Side-chain substitutions in a minibinder against a Thermus Uma2 family endonuclease

The target is a Uma2 family endonuclease from Thermus, or possibly one domain of it.

Target sequence: MGTAPKLLSLEAYLEREARSPRKHEFVEGVAYALAGANARHNLLVSNLLYLLRRGAEGKPCRVFPSDMRLKVGNRVYYPDLTVVCHPVDLEAMYLEDACLVVEVLSPKTASIDAREKRTAYLGLPGLKGYLMVDSRRPSLTLYRKTAEGLVEERGRLRLPCLDLELDPEEVYRF

The site combines a nonpolar stretch near the target's N-terminus (P5, L7, L8) with strand residues (H24, V30, A31, Y32) and a helix bearing Y13, R16 and E17. It extends to I112, D113 and E116 on another helix, and to the loop arginines R22 and R136. The binder has 81 residues and engages this surface mainly through two helices.

Starting binder sequence: SEEEYSPEQRRVPIRWVLDRGFLDRRANADDEEDRLTDEEFYQDLLDRFLETMAFAIPEYMKDPEYRDRLRREFFEELRRR

Here is the predicted structure of the unmutated complex.
């Protein structure tokens, strides 16, 4: 049996995290505290939240900021933004599915961690897209699920779920 | 009830924190505004590891001797990098 030891069950994590003064992500038995984000990261998230919320007007979609947990199998993350286009219990402490997930991160942080997160998010049954926003350069990458498989798109994007055209110039304007 | 972890079991979360920390540092190497010294970086990773353990096994982490043991194990793993 080559299973890695676990510190915590998912159920215990969820219970403790609900009362925790600090956020922790959970990956298959290990919970680790999130570091704070710098001003650049925060401004990118702020711009994206504004753009996505405007795109959601008149549609059955909600945009959650980074305080909302997203459970993916035996993992729990705090995506920078989460778009949900199905009914949501407003008392829920975590989401179990999403239509679009957005992460602001550097490309090199993405070598292992983004591959793990990308695989996890894209495994959600309702997920149509995963948007990676480069924290250092005006570069947007969208992984979009189609009937023929996964498509990677860059540059000026049309986001699924919101049918929103996203221009890097708007995202990176401070 | 909490379980006490063997030294081998505790190495898993230490490696997890170290691996992710070094990947993050390399990814942010060009950001002069947010650059940490080596000492600040190692201390940040240690703090994150200790917080992870305090979340997972809070009763054991109340014991200063246990925390000191974890600190030593963390630096043993760090030296292997």
């Amino acid at each position: 049996m080559g299973t890695a030891p676990k510190l915590l069950s998912l159920e215990a994590y969820l219970e403790r995290e609900a009362r925790s003064p600090r956020k922790h992500e959970f990956v298959e038995g290990v919970a680790y505290a999130l570091a704070g984000a710098n001003a650049r990261h925060n401004l990118l998230v702020s711009n994206l939240l504004y753009l996505l919320r405007r795109g959601a007007e008149g549609k059955p979609c909600r945009v959650f900021p980074s305080d909302m947990r997203l459970k993916v199998g035996n993992r729990v993350y705090y995506p920078d933004l989460t778009v949900v286009c199905h009914p949501v219990d407003l008392e829920a402490m975590y989401l179990e599915d999403a239509c679009l997930v957005v992460e602001v991160l550097s490309p090199k942080t993405a070598s292992i961690d983004a591959r793990e997160k990308r695989t996890a998010y894209l495994g959600l049954p309702g997920l149509k897209g995963y948007l990676m926003v480069d924290s250092r350069r005006p570069s947007l990458t969208l992984y979009r699920k189609t009937a023929e498989g996964l498509v990677e798109e860059r540059g000026r994007l049309r986001l699924p779920c919101l049918d929103l055209e996203l221009d890097p110039e708007e995202v990176y304007r401070f | 009830s909490e379980e006490e972890y063997s030294p081998e079991q505790r190495r898993v979360p230490i490696r997890w924190v170290l691996d992710r920390g070094f990947l993050d540092r390399r990814a942010n190497a060009d950001d002069e505004e947010d650059r940490l010294t080596d000492e600040e970086f190692y201390q940040d990773l240690l703090d994150r590891f200790l917080e992870t353990m305090a979340f997972a096994i809070p009763e054991y982490m109340k014991d200063p001797e246990y925390r000191d043991r974890l600190r030593r194990e963390f630096f043993e793993e760090l030296r292997r990098r």

All structures and outcomes described here come from computational prediction, and none has been measured in an experiment. Each step modifies the parent, meaning the best design so far, and is compared with it. Substitutions always refer to the binder.

(1) D31E leaves predicted affinity about the same. In the parent, loop residue D31 lies against target R136 and forms a salt bridge with it. The longer glutamate keeps the charge but loses that pairing and only grazes target P107. Elsewhere, binder V17 gains contact with target Y32, while binder A56 loses target L7. The salt bridge may be dispensable, or its loss offset. The parent is retained.

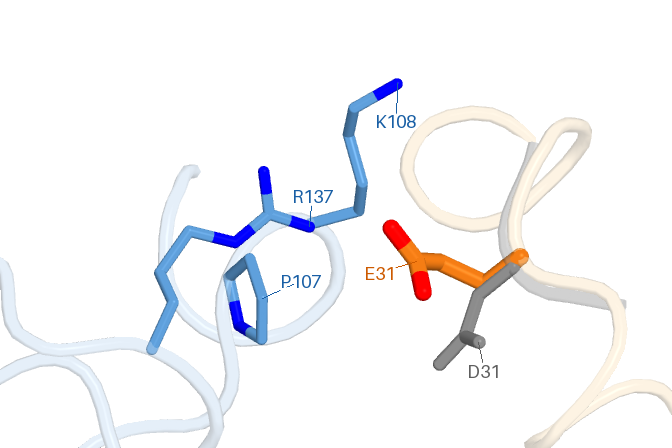
D31E near target P107, K108 and R137, with the old binder overlaid on the new pose, the old side chain in gray, the new one in orange and target residues in blue. These views use one predicted model apiece and draw its polar contacts as dashes; the text counts only contacts that most of the models share.

(2) F55N is predicted to destabilize the complex. On helix 2, F55 nestles among target L8, Y13, R16, E17, H24 and A31, and its backbone hydrogen-bonds to R16. The variant cannot be placed reliably on the target, so its contacts are unknown, but a small polar amide is probably a poor replacement for the ring in this pocket.

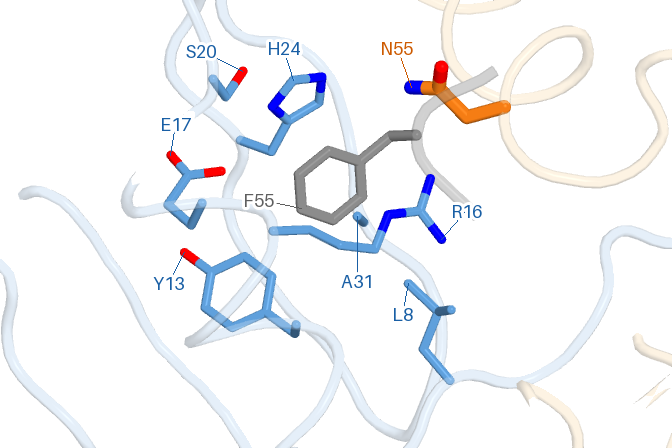
F55N among target L8, Y13, R16, E17, H24 and A31.

(3) With R20N and F55I together, predicted affinity falls. R20, on helix 1, forms salt bridges with target D113 and E116, which neutral asparagine cannot reproduce. Isoleucine keeps position 55 hydrophobic but lacks the flat aromatic face. No dependable binding geometry emerges, and either substitution could be responsible.

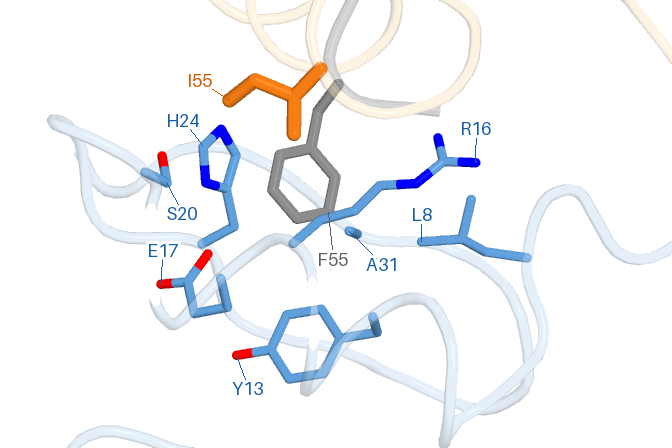
F55I overlaid on the parent's pose, with target L8, Y13, R16 and H24.

(4) The pair N28R and F55W is expected to hurt binding. N28, on helix 1, hydrogen-bonds to target R136, so arginine could bring like charges together. Tryptophan remains aromatic but may be too large for the pocket around position 55. Both explanations are tentative, since the variant's placement is uncertain and neither change is tested alone.

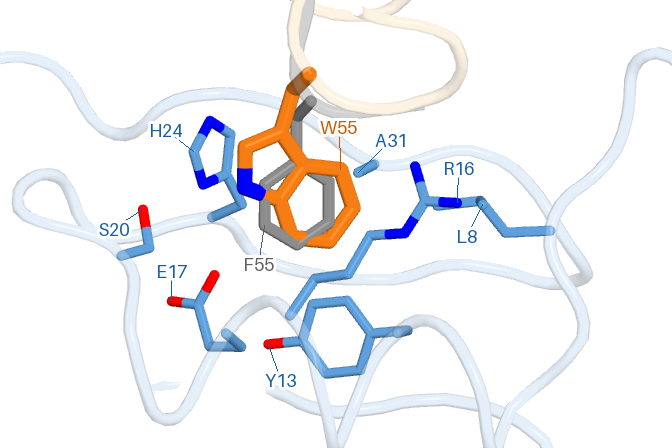
F55W with target L8, Y13, R16, H24 and A31.

(5) T52I raises predicted affinity sharply. On helix 2, threonine hydrogen-bonds to the backbone of target A31; isoleucine gives up that bond and rests against target V30 and Y32. Binder W16 also gains contact with target V30, and binder R20 with target I112. A similarly branched but fully nonpolar side chain appears to suit this hydrophobic strand surface. The variant becomes the parent.

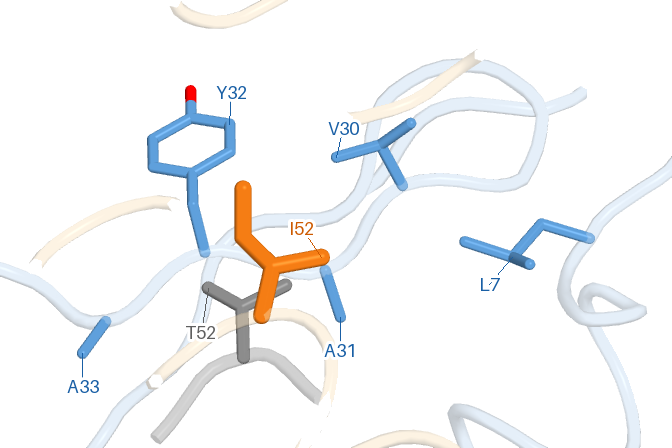
T52I beside target L7, V30, A31, Y32 and A33.

(6) Combining R11K with R20A lowers predicted affinity. Position 11, on helix 1, has no persistent contact with the target as either residue. R20 lies against target I112 and pairs with D113 and E116, and alanine loses all of these interactions. That loss is the likelier cause, although the step does not isolate it.

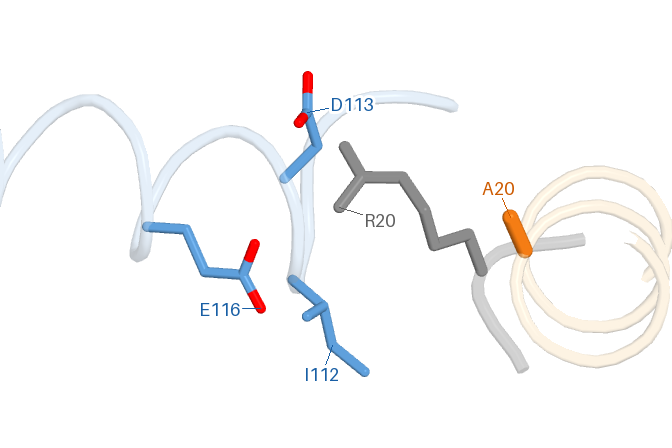
R20A with target I112, D113 and E116.

(7) D34P has essentially no effect on predicted binding. The loop aspartate only brushes target K108, and proline makes no lasting contact. The position seems to tolerate both loss of charge and a more constrained backbone, but the substitution is not carried forward.

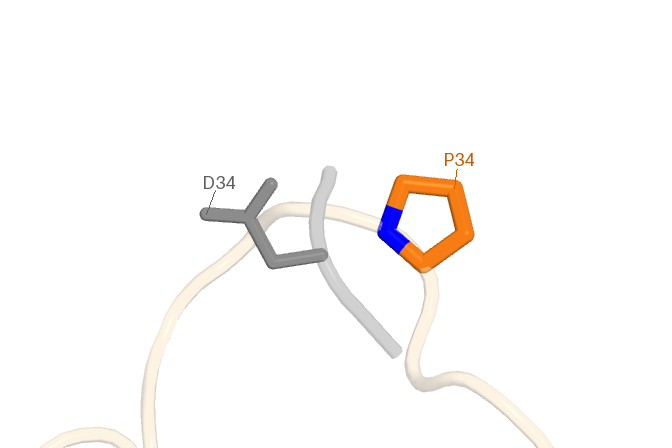
D34P with the old binder overlaid on the new pose and no target residue near enough to draw.

(8) R11W with R20I is predicted to destabilize the complex severely. Even tryptophan finds no regular partner from position 11. Isoleucine at position 20 forfeits the salt bridges to target D113 and E116 and, although hydrophobic, does not keep the contact with target I112. The contacts do not explain why the penalty exceeds that of step 6.

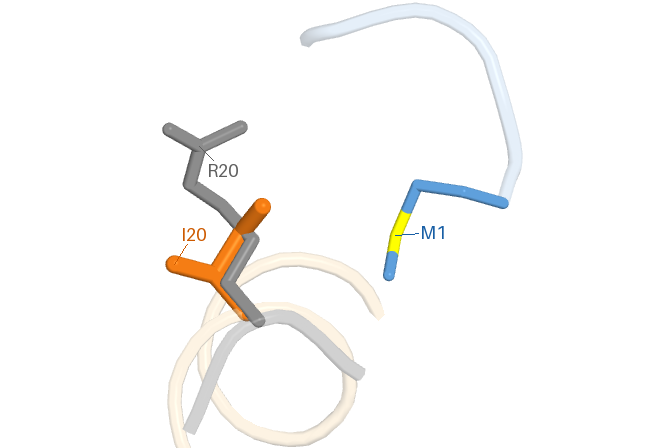
R20I near target M1, with the old binder overlaid on the new pose.

(9) R11T and F55Y together leave the predicted stability of the complex much as it was. Position 11 again stays out of the interface. Tyrosine preserves the ring's contacts with target L8, Y13, R16, H24 and A31 and the backbone bond to R16, while adding hydrogen bonds to the side chain and backbone of target E17. These may only repay the cost of removing water from the hydroxyl. The parent stands.

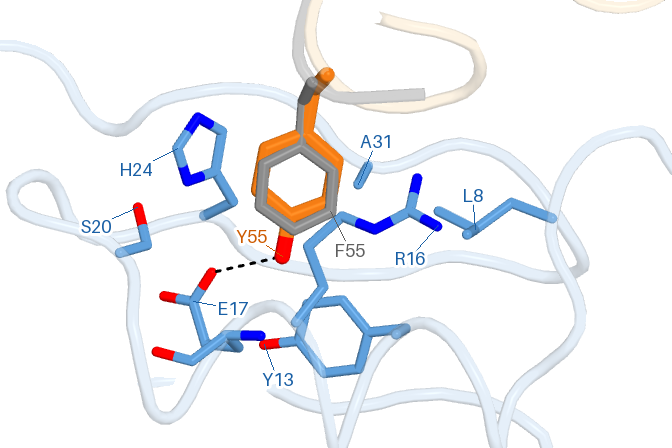
F55Y among target L8, Y13, R16, E17 and H24.

(10) After A56I, predicted affinity falls steeply. This helix 2 position hydrogen-bonds to target R16 through its backbone in both designs, and isoleucine adds contacts with target L7 and L8. More contact need not mean a better fit: the branched side chain may crowd a spot where the helix approaches the target closely.

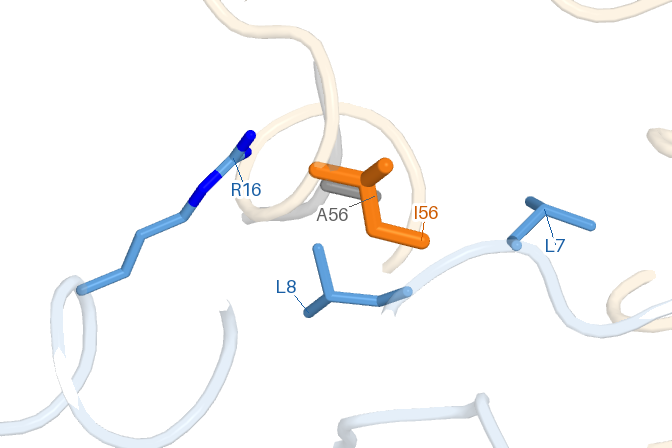
A56I beside target L7, L8 and R16.

(11) I52F is expected to hurt binding greatly. Whereas isoleucine lies against target V30 and Y32, phenylalanine touches L7, L8, V30 and A31 and loses Y32. Taken with step 5, this suggests that hydrophobicity alone is insufficient at position 52, and that a compact branched shape fits better than a bulky ring.

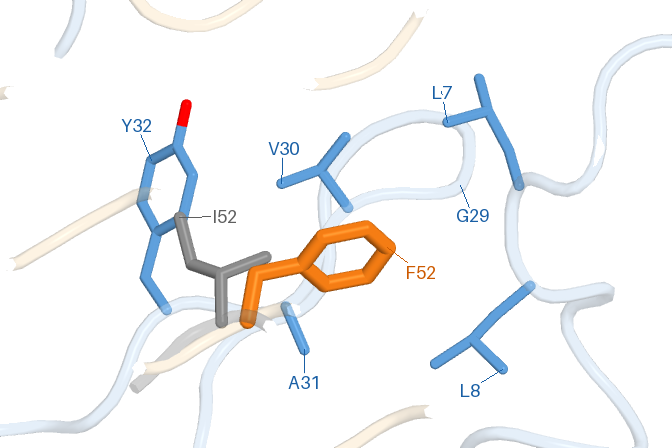
I52F with target L7, L8, V30, A31 and Y32.

(12) A27L makes no appreciable difference to predicted affinity. In the current parent this helix 1 alanine has no sustained target contact, and leucine only skims target I112 and R115. The added nonpolar surface probably remains too exposed to contribute, and alanine is kept.

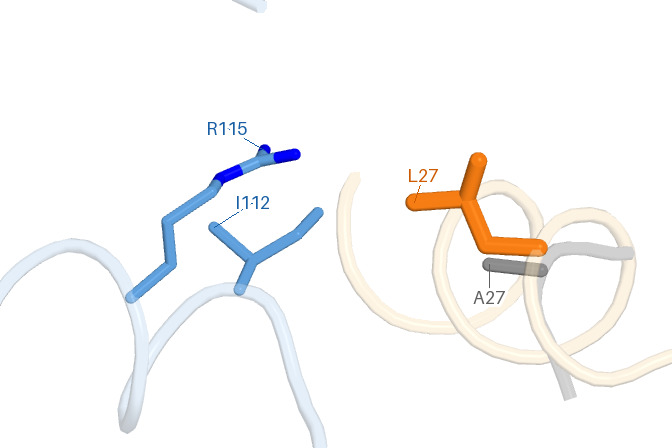
A27L near target I112 and R115, with the old binder overlaid on the new pose.

(13) W16K together with F55Q causes a large drop in predicted affinity. In the parent, W16 on helix 1 covers target V30 and Y32, the same residues that binder I52 contacts, while F55 fills its pocket. Replacing both rings with flexible polar side chains plausibly removes much of the hydrophobic interface. The variant has no trustworthy docked arrangement, and the two effects cannot be separated.

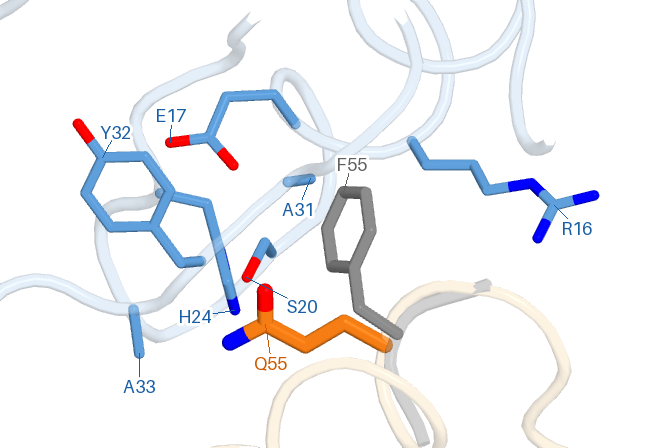
F55Q overlaid on the parent's pose, with target R16, E17, H24, A31 and Y32.

(14) I57Q is predicted to stabilize the complex. This loop residue, just after helix 2, makes only glancing contact with target R16 before and after, so its own contacts do not explain the gain. Elsewhere, binder Y5 gains a hydrogen bond to the backbone of target L8, and binder Q9 and V12 meet target L7 as binder P13 leaves it. The binder's N-terminal region may therefore sit more favorably. This variant is the new parent.

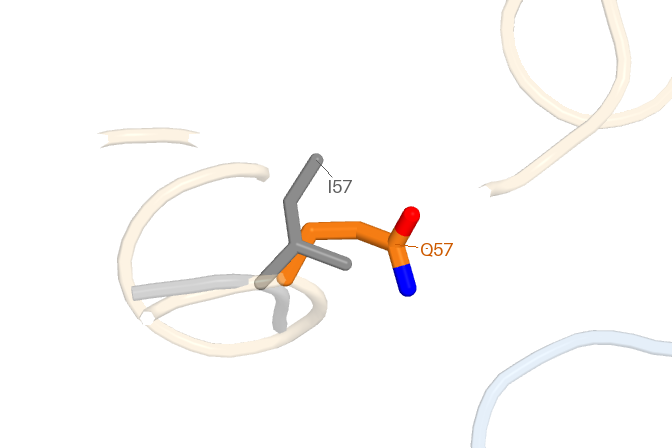
I57Q, with no target residue close enough to be shown.

(15) With F55D, predicted affinity drops heavily. The parent's ring is surrounded by target L8, Y13, R16, E17, H24 and A31, whereas the variant's binding mode is unresolved. Aspartate would presumably leave the pocket underfilled, as asparagine would, with the further cost of burying a negative charge near target E17.

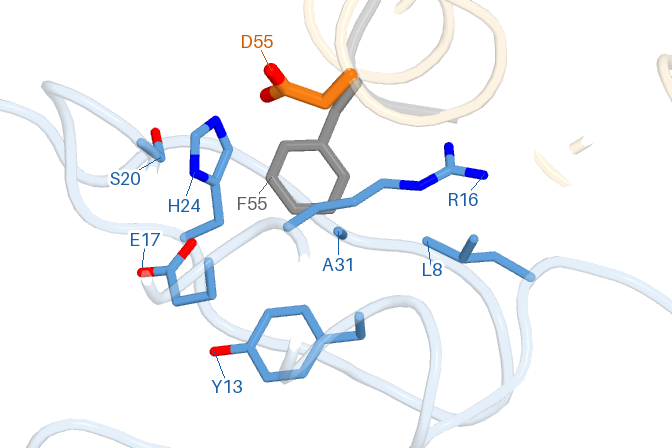
F55D overlaid on the parent's pose, with target L8, Y13, R16, E17 and H24.

(16) Y5M and R20K are jointly expected to hurt binding. Loop residue Y5 leans on target L7 and hydrogen-bonds to the backbone of L8, while methionine scarcely reaches L7. R20 pairs with target E116 in this parent; lysine pairs with D113 instead and touches target M1. Binder E8 and Q9 lose target P5, and Q9 loses its bond to the backbone of target K6. New contacts, from binder P13 to target P5 and L7 and from binder W16 to target M1, apparently do not compensate. Either substitution may account for the decline.

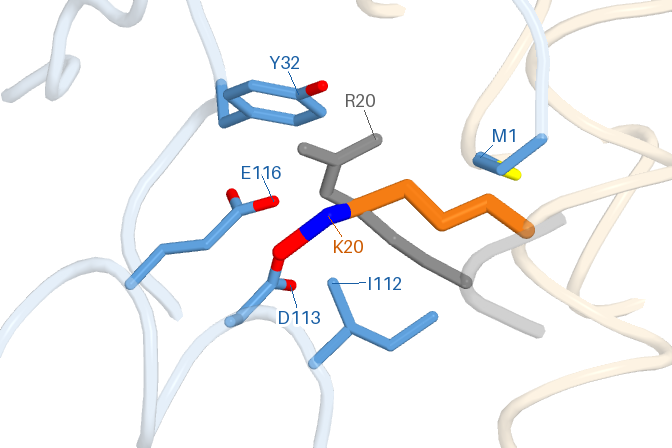
R20K with target M1, Y32, I112, D113 and E116.

(17) When L23A is combined with D34L, predicted affinity rises. On helix 1, the smaller alanine keeps leucine's contact with target I112, while in the loop, leucine loses the faint contact between D34 and target K108. Reduced bulk beside I112 might let the helix settle more easily, but the contacts offer no clear explanation and neither change can be credited alone. Both pass into the parent.

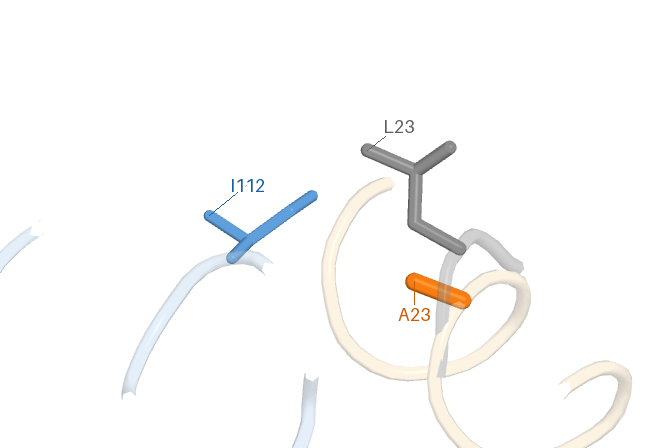
L23A beside target I112.

(18) D24E with N28H leaves predicted affinity roughly level. Both lie on helix 1. E24 reaches target A110, where aspartate had no stable partner. N28 only grazes target P107 and K108 in this parent, whereas histidine rests against both and hydrogen-bonds to their backbones. Binder R20 meanwhile loses contact with target I112. The gains may be offset by that loss, or too exposed to water to matter, and the parent is retained.

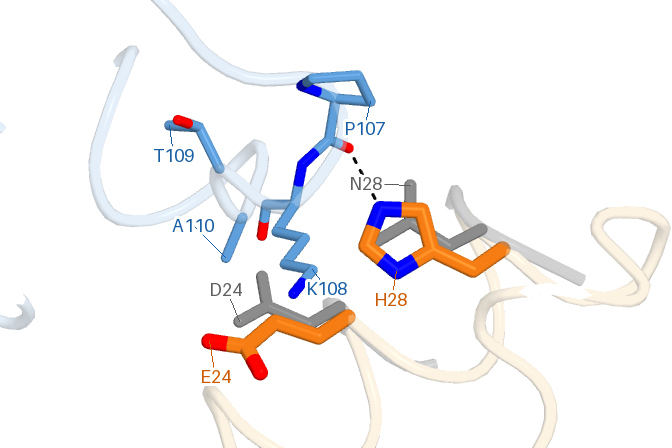
N28H and D24E with target P107, K108, T109 and A110.

The best design overall is the one from step 17. It carries L23A, D34L, T52I and I57Q, its predicted affinity is far above that of the starting binder, and its interface is modelled with confidence.

Final binder sequence: SEEEYSPEQRRVPIRWVLDRGFADRRANADDEELRLTDEEFYQDLLDRFLEIMAFAQPEYMKDPEYRDRLRREFFEELRRR

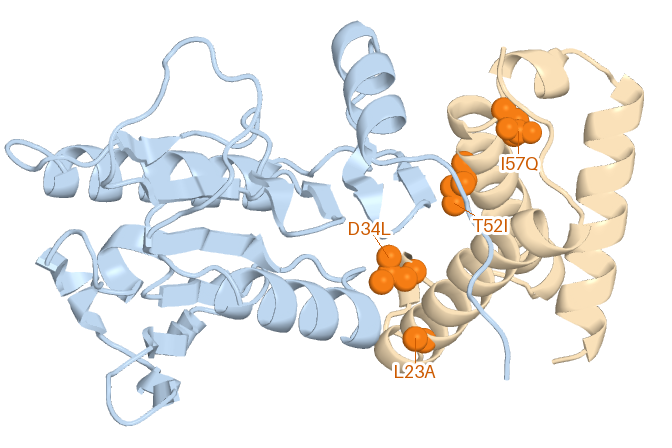
The whole final complex, with the target in pale blue, the binder in pale orange and side chains that differ from the start as orange spheres.

The predictions favor a binder built around closely fitted hydrophobic contacts. Position 55 calls for a phenylalanine-sized ring among target L8, Y13, R16, H24 and A31, with tyrosine apparently tolerated. Position 52 is best served by isoleucine, which joins binder W16 over target V30 and Y32, and position 56 by a small residue such as alanine. Arginine appears preferred at position 20, where it spans target I112, D113 and E116, although every replacement there comes with a second substitution.

Around this core, binder Y5, E8, Q9 and V12 line the target segment from P5 to L8, and binder A23 meets target I112. Binder E2, D31 and E51 form salt bridges with target R16, R136 and R22, respectively. Glutamine is favored over isoleucine at binder position 57, while added contacts from positions 24, 27 and 28 bring no evident benefit. The predictions argue most directly against small polar or acidic residues at 55, a phenyl ring at 52 and branched bulk at 56, and, on the evidence of paired substitutions, against giving up W16 or R20.